The target is a transcription factor zinc-finger domain-containing protein from Betaproteobacteria.

Target sequence: MSIEIPTLAPCPKCNEREQISAALHPGTSYVQCDVCRHIGPELMPKRDMTRQQRQELLAAVIRAWNSLPR

Starting nanobody, numbered sequentially along the chain: EVQLVESGGGLVKPGGSLRLSCAASGFTFSDVTTAWFRQAPGKEREFVSAITSSRIRFYADSVKGRFTISRDNAKNSLYLQMNSLRAEDTAVYYCAASLDDDGFVGRESDLDYWGQGTLVTVSS

Modelled complex:
């Protein structure tokens, strides 16, 4: 069963729609606008994540980004 | 037959720029994540950048702010704009694709198809 990855909302600070990146690191994970450098909420990944767990983490950081006030 | 062909490598001085291209044939980018990896002499191949079919972008910390990934689905092509190049960026750069996953890929095992590589040398 595949995890559905949400569509990225525009940057809440500068409304950028395209130059937005995700970082999924062992220490912290987040979405960032690459234009204004605004960082969404950071999540702490688990060690030794499976591919499905990495997809779940990606969905979670995107949902947190999308939930920011605009 | 699936093929990925990189181009645009060459010799450049530190601080310079290069733009890499990767042309795909035998499949379309519509449902896949595409990525750049690199391998310096004597080192393991390492993740550089990736972009999903929905244009979610990922960068290794060592290149973030200097490299920009993009793709053109109509041309079935992937690009890497490399700015502010440093000696440690010297490597063979590989284009890769994961055909079954439109999510994050950062490990070699996440990719299904690989190109032959293009050499980038950053040297005075």
């Amino acid at each position: 069963m595949s995890i559905e990855i949400p569509t990225l909302a525009p940057c809440p600070k500068c409304n950028e729609r395209e130059q937005i990146s995700a970082a999924l690191h062992p220490g912290t994970s987040y979405v960032q606008c690459d234009v204004c450098r605004h960082i969404g909420p950071e999540l702490m990944p688990k060690r030794d994540m499976t591919r499905q767990q990495r997809q779940e983490l990606l969905a979670a950081v995107i949902r947190a980004w999308n939930s920011l006030p605009r | 037959e699936v093929q990925l062909v990189e181009s645009g490598g060459g010799l450049v001085k530190p601080g310079g720029s290069l733009r890499l291209s990767c042309a795909a044939s035998g499949f379309t980018f519509s449902d896949v994540t595409t990525a750049w990896f690199r391998q310096a002499p004597g080192k393991e191949r390492e993740f550089v950048s990736a972009i999903t079919s929905s244009r979610i972008r990922f960068y290794a910390d060592s290149v973030k702010g200097r490299f920009t990934i993009s793709r053109d689905n109509a041309k079935n092509s992937l690009y890497l704009q490399m700015n502010s190049l440093r000696a440690e960026d010297t490597a063979v750069y590989y284009c890769a694709a994961s055909l079954d996953d439109d999510g994050f890929v950062g490990r070699e095992s996440d990719l299904d198809y690989w190109g032959q590589g293009t050499l980038v040398t950053v040297s005075s």

Every structure and binding effect we discuss is a computed prediction, and none has been measured.

## Round 1: S54N

The S54N variant probably binds about as strongly as the starting design. Serine 54, in the binder's CDR2 loop, has no steady contact, whereas asparagine hydrogen-bonds to the backbone of target P6. Binder R55 and R57 also gain salt bridges to target E18. These additions bring no evident benefit, so the starting design remains the current lead.

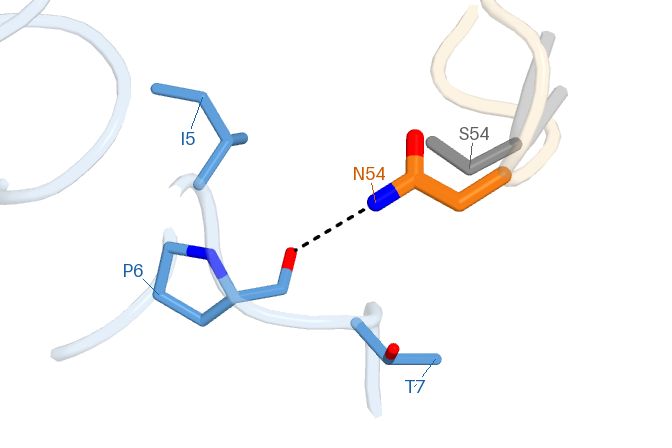
S54N beside target I5, P6 and T7, with the old side chain gray, the new one orange and target residues blue. Dashes in these pictures mark polar contacts in a single prediction; the text goes by what most predictions agree on, which may be fewer bonds.

## Round 2: F58N

Predicted affinity after F58N falls far below that of the current lead. The binder's F58, also in CDR2, rests against target A22, L24 and L58, all nonpolar. With asparagine, the binder cannot be placed reliably. A small polar amide is presumably a poor substitute for a ring covering that patch, and F58 stays.

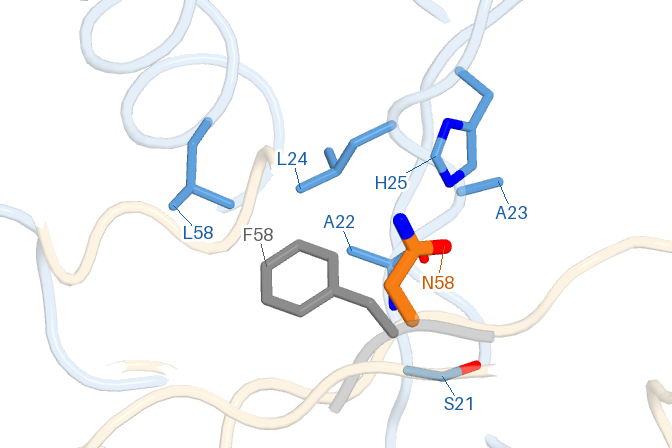
F58N with target S21 through H25 and L58.

## Round 3: I56F and R107D

For I56F with R107D, the call is much worse predicted binding. Binder I56 grazes a nonpolar area that includes target L8, A22 and I62. Binder R107, in CDR3, hydrogen-bonds to the backbone of target M49 and lies against target R54 despite their shared charge.

Aspartate might seem a better neighbor for that arginine, but the variant has no trustworthy structure to inspect. Crowding by phenylalanine or loss of the arginine's contacts could be responsible. Neither swap is kept.

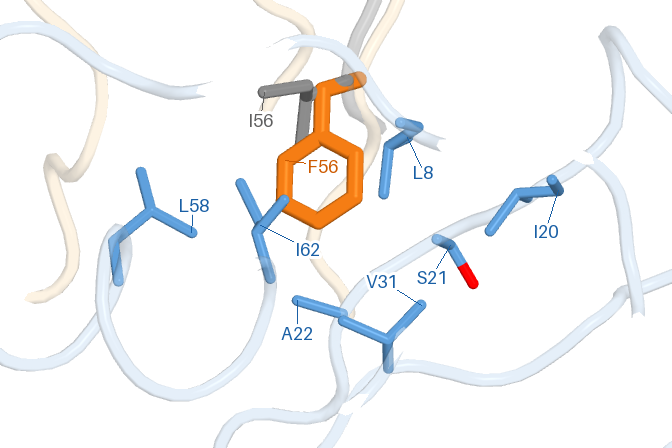
I56F among target L8, I20, A22, V31, L58 and I62.

## Round 4: D100E and D110E

According to the prediction, D100E and D110E together make the binder better at holding the target. Each CDR3 swap keeps the negative charge and adds one carbon of reach. Binder E100 now lies against target R51, where aspartate had no steady contact, and E110 preserves the salt bridge to target R54.

Elsewhere, binder D102 meets target Q55, and binder R57 pairs with target E18. Longer acids may suit this arginine-bearing helix, though we cannot divide the credit. Both enter the current lead.

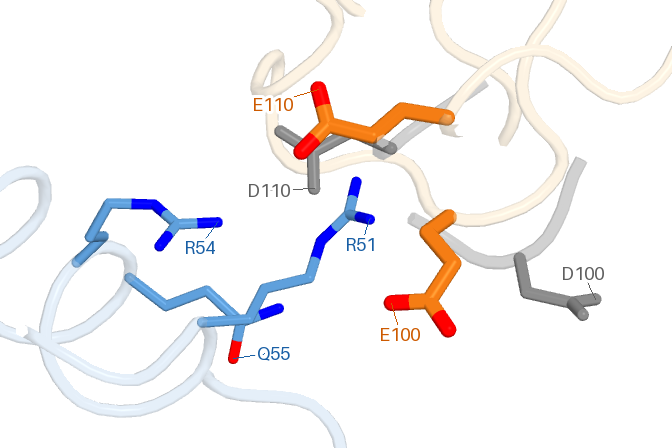
D100E and D110E near target R51, R54 and Q55.

## Round 5: F104N

Should F104N be adopted, we expect the target to be held about equally tightly. In the current lead, binder F104 contacts target L24, R54, Q55 and L58, and its backbone hydrogen-bonds to target R51. Asparagine concentrates on that R51, touching it and bonding to its backbone. The polar contact may offset the lost ring surface. The swap is not carried forward.

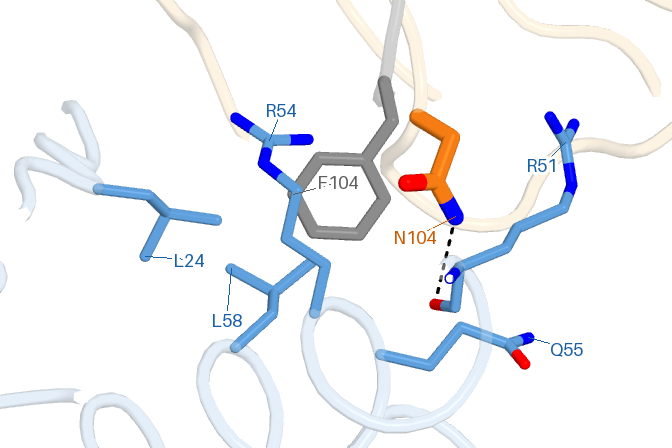
F104N with target L24, R51, R54, Q55 and L58.

## Round 6: F58W

The swap is F58W, and the computed verdict is strongly destabilizing for binding. Tryptophan is aromatic, like the phenylalanine that sits against target A22, L24 and L58, yet no dependable complex emerges. Since asparagine also fared badly, this patch seems to require a particular size and shape as well as a nonpolar surface. F58 stays.

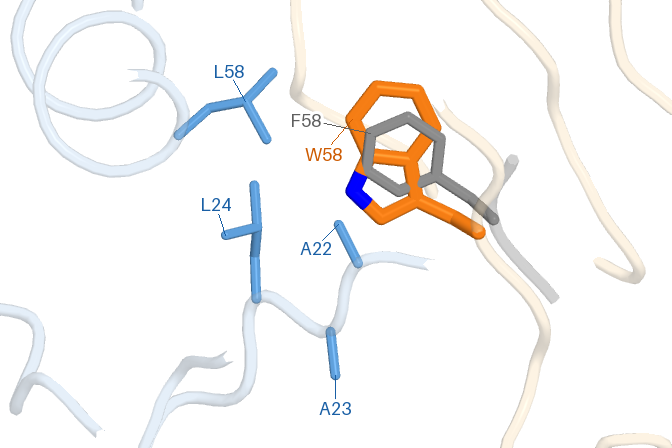
F58W beside target A22, A23, L24 and L58.

## Round 7: R57Q

The R57Q variant probably binds far less strongly than the current lead. Glutamine preserves much of what the binder's arginine does: a hydrogen bond to the backbone of target E18, contact with target S21, and backbone pairing with target A22. Being neutral, it loses the salt bridge to E18, and binder I56 also leaves target I62. The missing charge is a plausible cause, and R57 is retained.

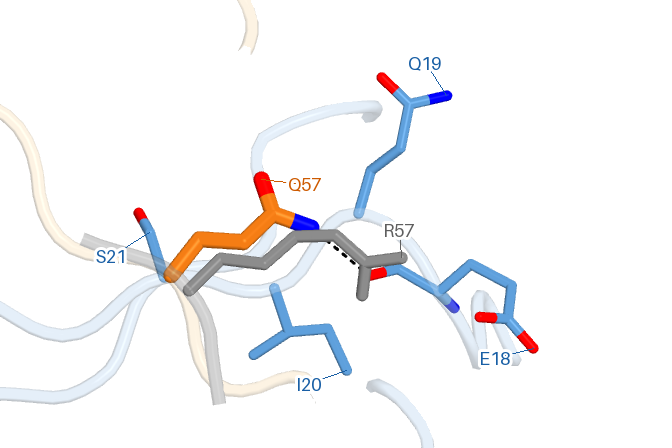
R57Q along target E18, Q19, I20 and S21.

## Round 8: I56L

Modelled affinity decreases after I56L, relative to the current lead. Moving the side chain's branch point keeps target L8 in reach but trades target I62 for S21 and A22. New contacts appear, including a backbone bond between binder R57 and target I20, while R57 loses its salt bridge to target E18. Even an isomer can apparently shift how the loop sits. The swap is dropped.

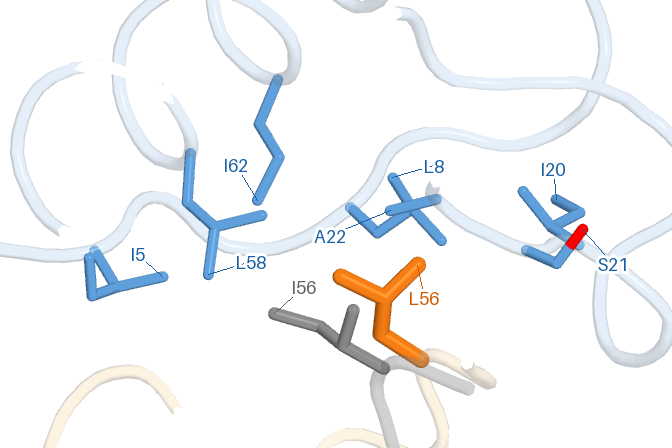
I56L among target L8, I20, S21, A22 and I62.

## Round 9: T52L and S54N

For T52L with S54N, the call is better predicted binding. Neither original residue has a steady contact. Now binder L52 brushes target L58, and binder N54 hydrogen-bonds to the backbone of target P6. Nearby, binder I56 exchanges target I62 for I20, S21 and A22, while binder D102 loses target Q55.

S54N alone made little difference earlier, but the background has changed and T52L has no separate test. The pair may help seat CDR2 against the target's strand, and both join the current lead.

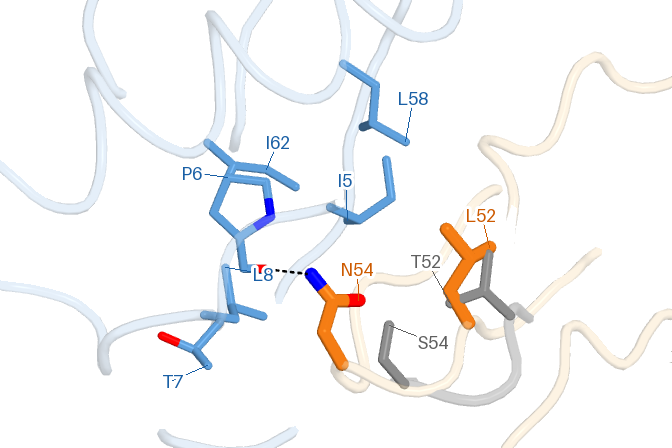
T52L and S54N with target P6, L8, L58 and I62.

## Round 10: Y59S

According to the prediction, Y59S makes the binder much worse at holding the target. The binder's tyrosine leans on target S21, while serine makes no lasting contact. Binder R57 also loses its salt bridge to target E18, and binder I56 slips from target I20 back to I62. The ring may therefore support the placement of its neighbors. Y59 stays.

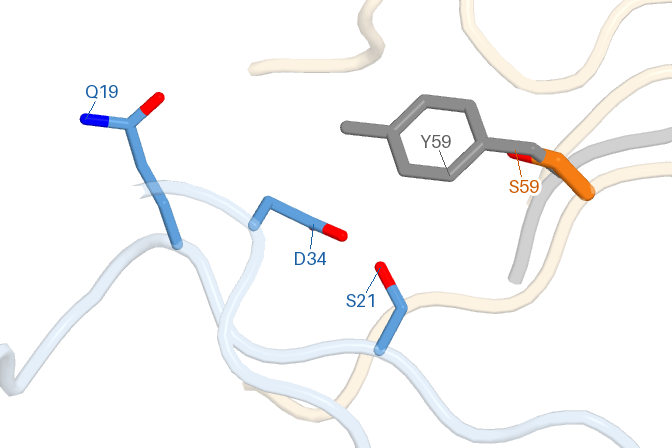
Y59S near target Q19, S21 and D34.

## Round 11: L52V and Y59F

Should L52V and Y59F be adopted, we expect a far weaker hold on the target. Valine shortens the side chain that just reaches target L58, and phenylalanine removes the hydroxyl from the ring beside target S21. These look like modest changes, yet the binder's placement becomes uncertain. The contacts cannot tell us which swap matters, and both are discarded.

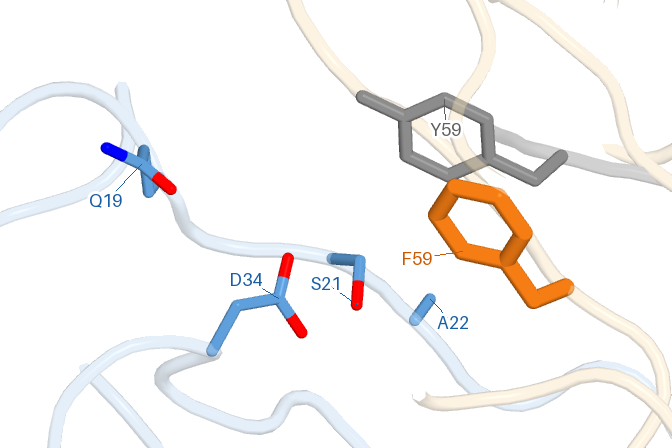
Y59F with target Q19, S21, A22 and D34.

## Round 12: F58Y and F104Y

The swaps are F58Y and F104Y, and the computed verdict is destabilizing for binding. Binder Y58 still meets target A22, L24 and L58, and binder Y104 makes fuller contact with target R54, which phenylalanine only skims in the current lead. Those contacts do not explain the decline. A hydroxyl near the nonpolar patch might be costly to strip of water, but neither swap is isolated. Neither is kept.

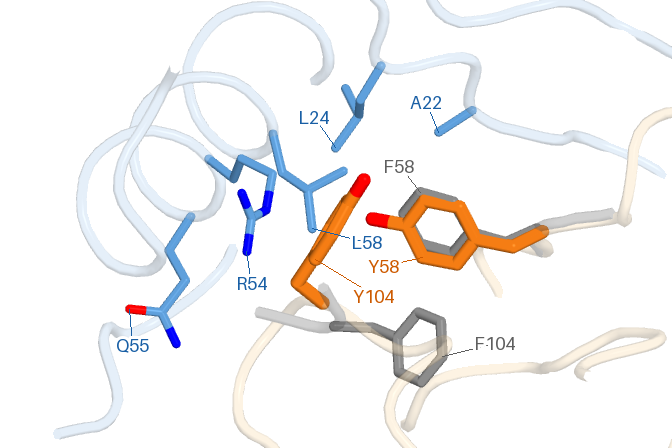
F58Y and F104Y beside target A22, L24, R54, Q55 and L58.

## Round 13: Y59N and V105Q

The variant with Y59N and V105Q probably binds far less strongly. Locally it looks reasonable: binder N59 hydrogen-bonds to target S21, and binder Q105 adds target R51 to valine's contact with R54. However, binder R57 loses target E18 and binder I56 loses target I20, just as with Y59S. That repetition suggests the missing tyrosine matters, although V105Q may contribute. The current lead stands.

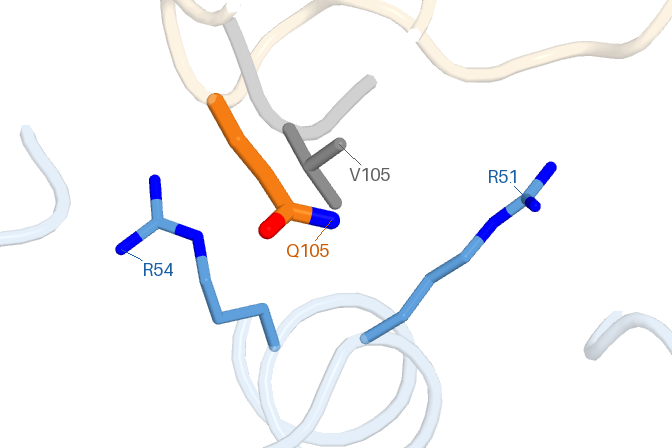
V105Q next to target R51 and R54.

## Round 14: R55K and Y59L

Predicted affinity drops steeply from the current lead after R55K and Y59L. Binder R55 forms a salt bridge with target E18 and bonds to the backbone of target R17. Lysine keeps the charge but offers fewer hydrogen-bonding options, while leucine removes the flat ring beside target S21. Either could hurt, and there is no reliable structure to distinguish them. Both are set aside.

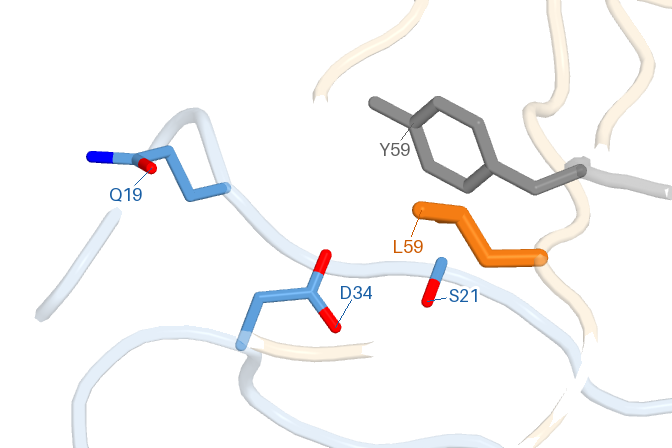
Y59L near target Q19, S21 and D34.

## Round 15: N54D and E100V

For N54D with E100V, the call is much worse predicted binding. Binder D54 loses the bond to the backbone of target P6, which makes chemical sense: asparagine can donate a hydrogen bond to a carbonyl, and charged aspartate cannot. Binder V100 only grazes target R51, as glutamate did.

Binder F104 gains contacts, but binder R55 loses its salt bridge to target E18, and binder I56 leaves target I20 and V31. A disturbed CDR2 is a likely explanation, without clearing E100V. We keep neither.

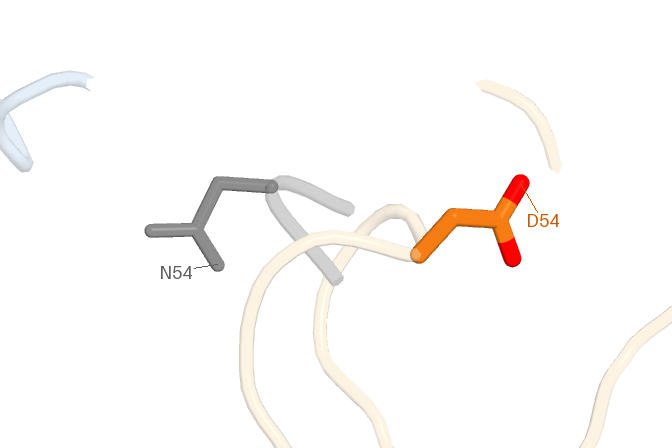
N54D with the old binder laid onto the new pose and no target residue near enough to draw.

## Round 16: N54S and E100D

According to the prediction, N54S and E100D make the binder worse at holding the target. Both restore starting residues. Serine gives up the backbone bond to target P6 and merely brushes that loop, while aspartate loses the light touch on target R51. Binder I56 regains target I62. Reach seems useful at one or both swapped positions, and the current lead is unchanged.

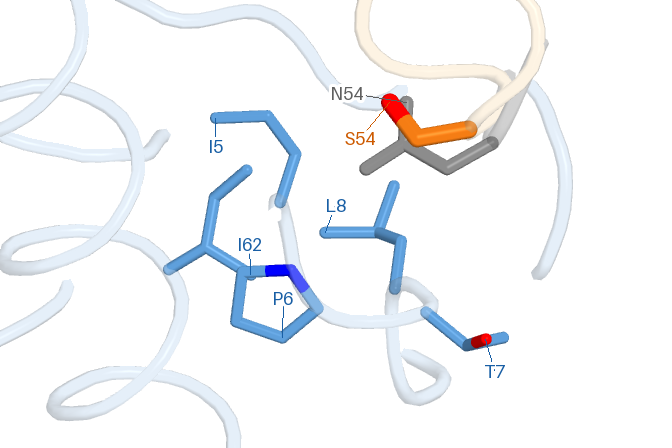
N54S beside target I5, P6, T7, L8 and I62.

## Round 17: F104L

Should F104L be adopted, the target is expected to be held about as tightly. Leucine contacts target R51, R54 and Q55, where phenylalanine only skims R54. Meanwhile, binder V105 loses its own contact with that arginine, so gains and losses may cancel. The swap is not taken up.

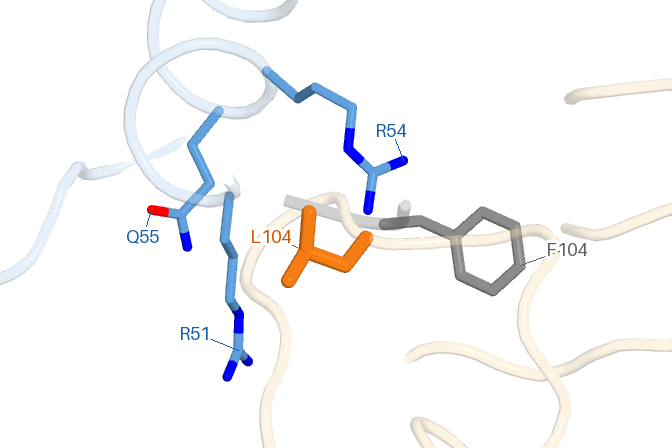
F104L with target R51, R54 and Q55.

## Round 18: F104N

The swap is F104N, and the computed verdict is stabilizing for binding. Asparagine bonds to the backbone of target R51 and lies against both R51 and R54. Binder D102 regains target Q55, although binder V105 and E110 lose some packing against the helix.

Why does this differ from round 5? There, phenylalanine had broad contacts to surrender. With T52L and S54N in place it hardly reaches the target, so asparagine plausibly adds its bond at less cost. This variant becomes the current lead.

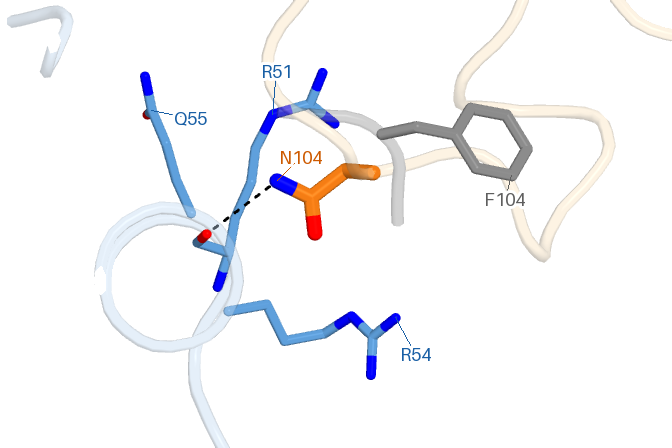
F104N beside target R51, R54 and Q55.

## The resulting design

The best design overall carries T52L, S54N, D100E, F104N and D110E. It is predicted to bind far better than the start, and its interface is modelled with confidence.

Final sequence: EVQLVESGGGLVKPGGSLRLSCAASGFTFSDVTTAWFRQAPGKEREFVSAILSNRIRFYADSVKGRFTISRDNAKNSLYLQMNSLRAEDTAVYYCAASLEDDGNVGRESELDYWGQGTLVTVSS

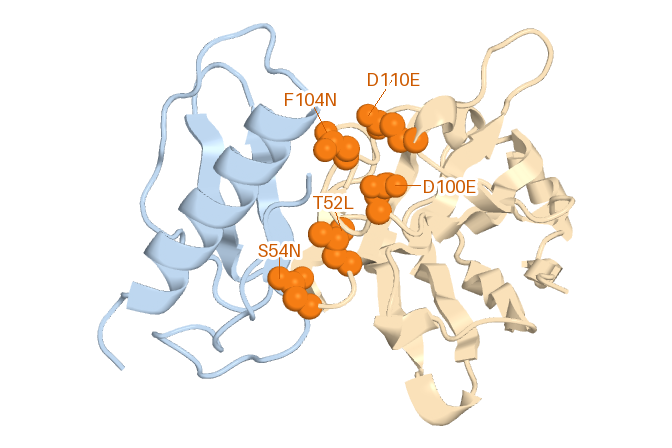
The whole final complex, with the target pale blue, the binder pale orange and side chains that differ from the start as orange spheres.

So what does this target want? The predictions favor a closely fitted CDR2 along the target's strand from I20 to A22. Binder R57 pairs with that backbone and, with R55, offers positive charge to target E18. Binder I56 supplies a branched nonpolar side chain near target L8, I20 and V31. Binder F58 covers target A22, L24 and L58, and binder Y59 rests on target S21. Leucine at binder position 52 and a hydrogen-bond donor, asparagine, at 54 are favored as a pair.

Facing the target's helix, the predictions favor an acidic, polar CDR3, with glutamates at 100 and 110 taken together. In the final model, binder D102 and E110 form salt bridges with target R51, and binder N104 bonds to its backbone. Position 104 tolerates several side chains, and asparagine's advantage depends on the rest of the binder.

The predictions argue against removing the charge at binder position 57, reshaping I56, making F58 larger or small and polar, or replacing Y59, though only serine was tried there alone. In this part of CDR2, even a conservative swap can cost predicted affinity.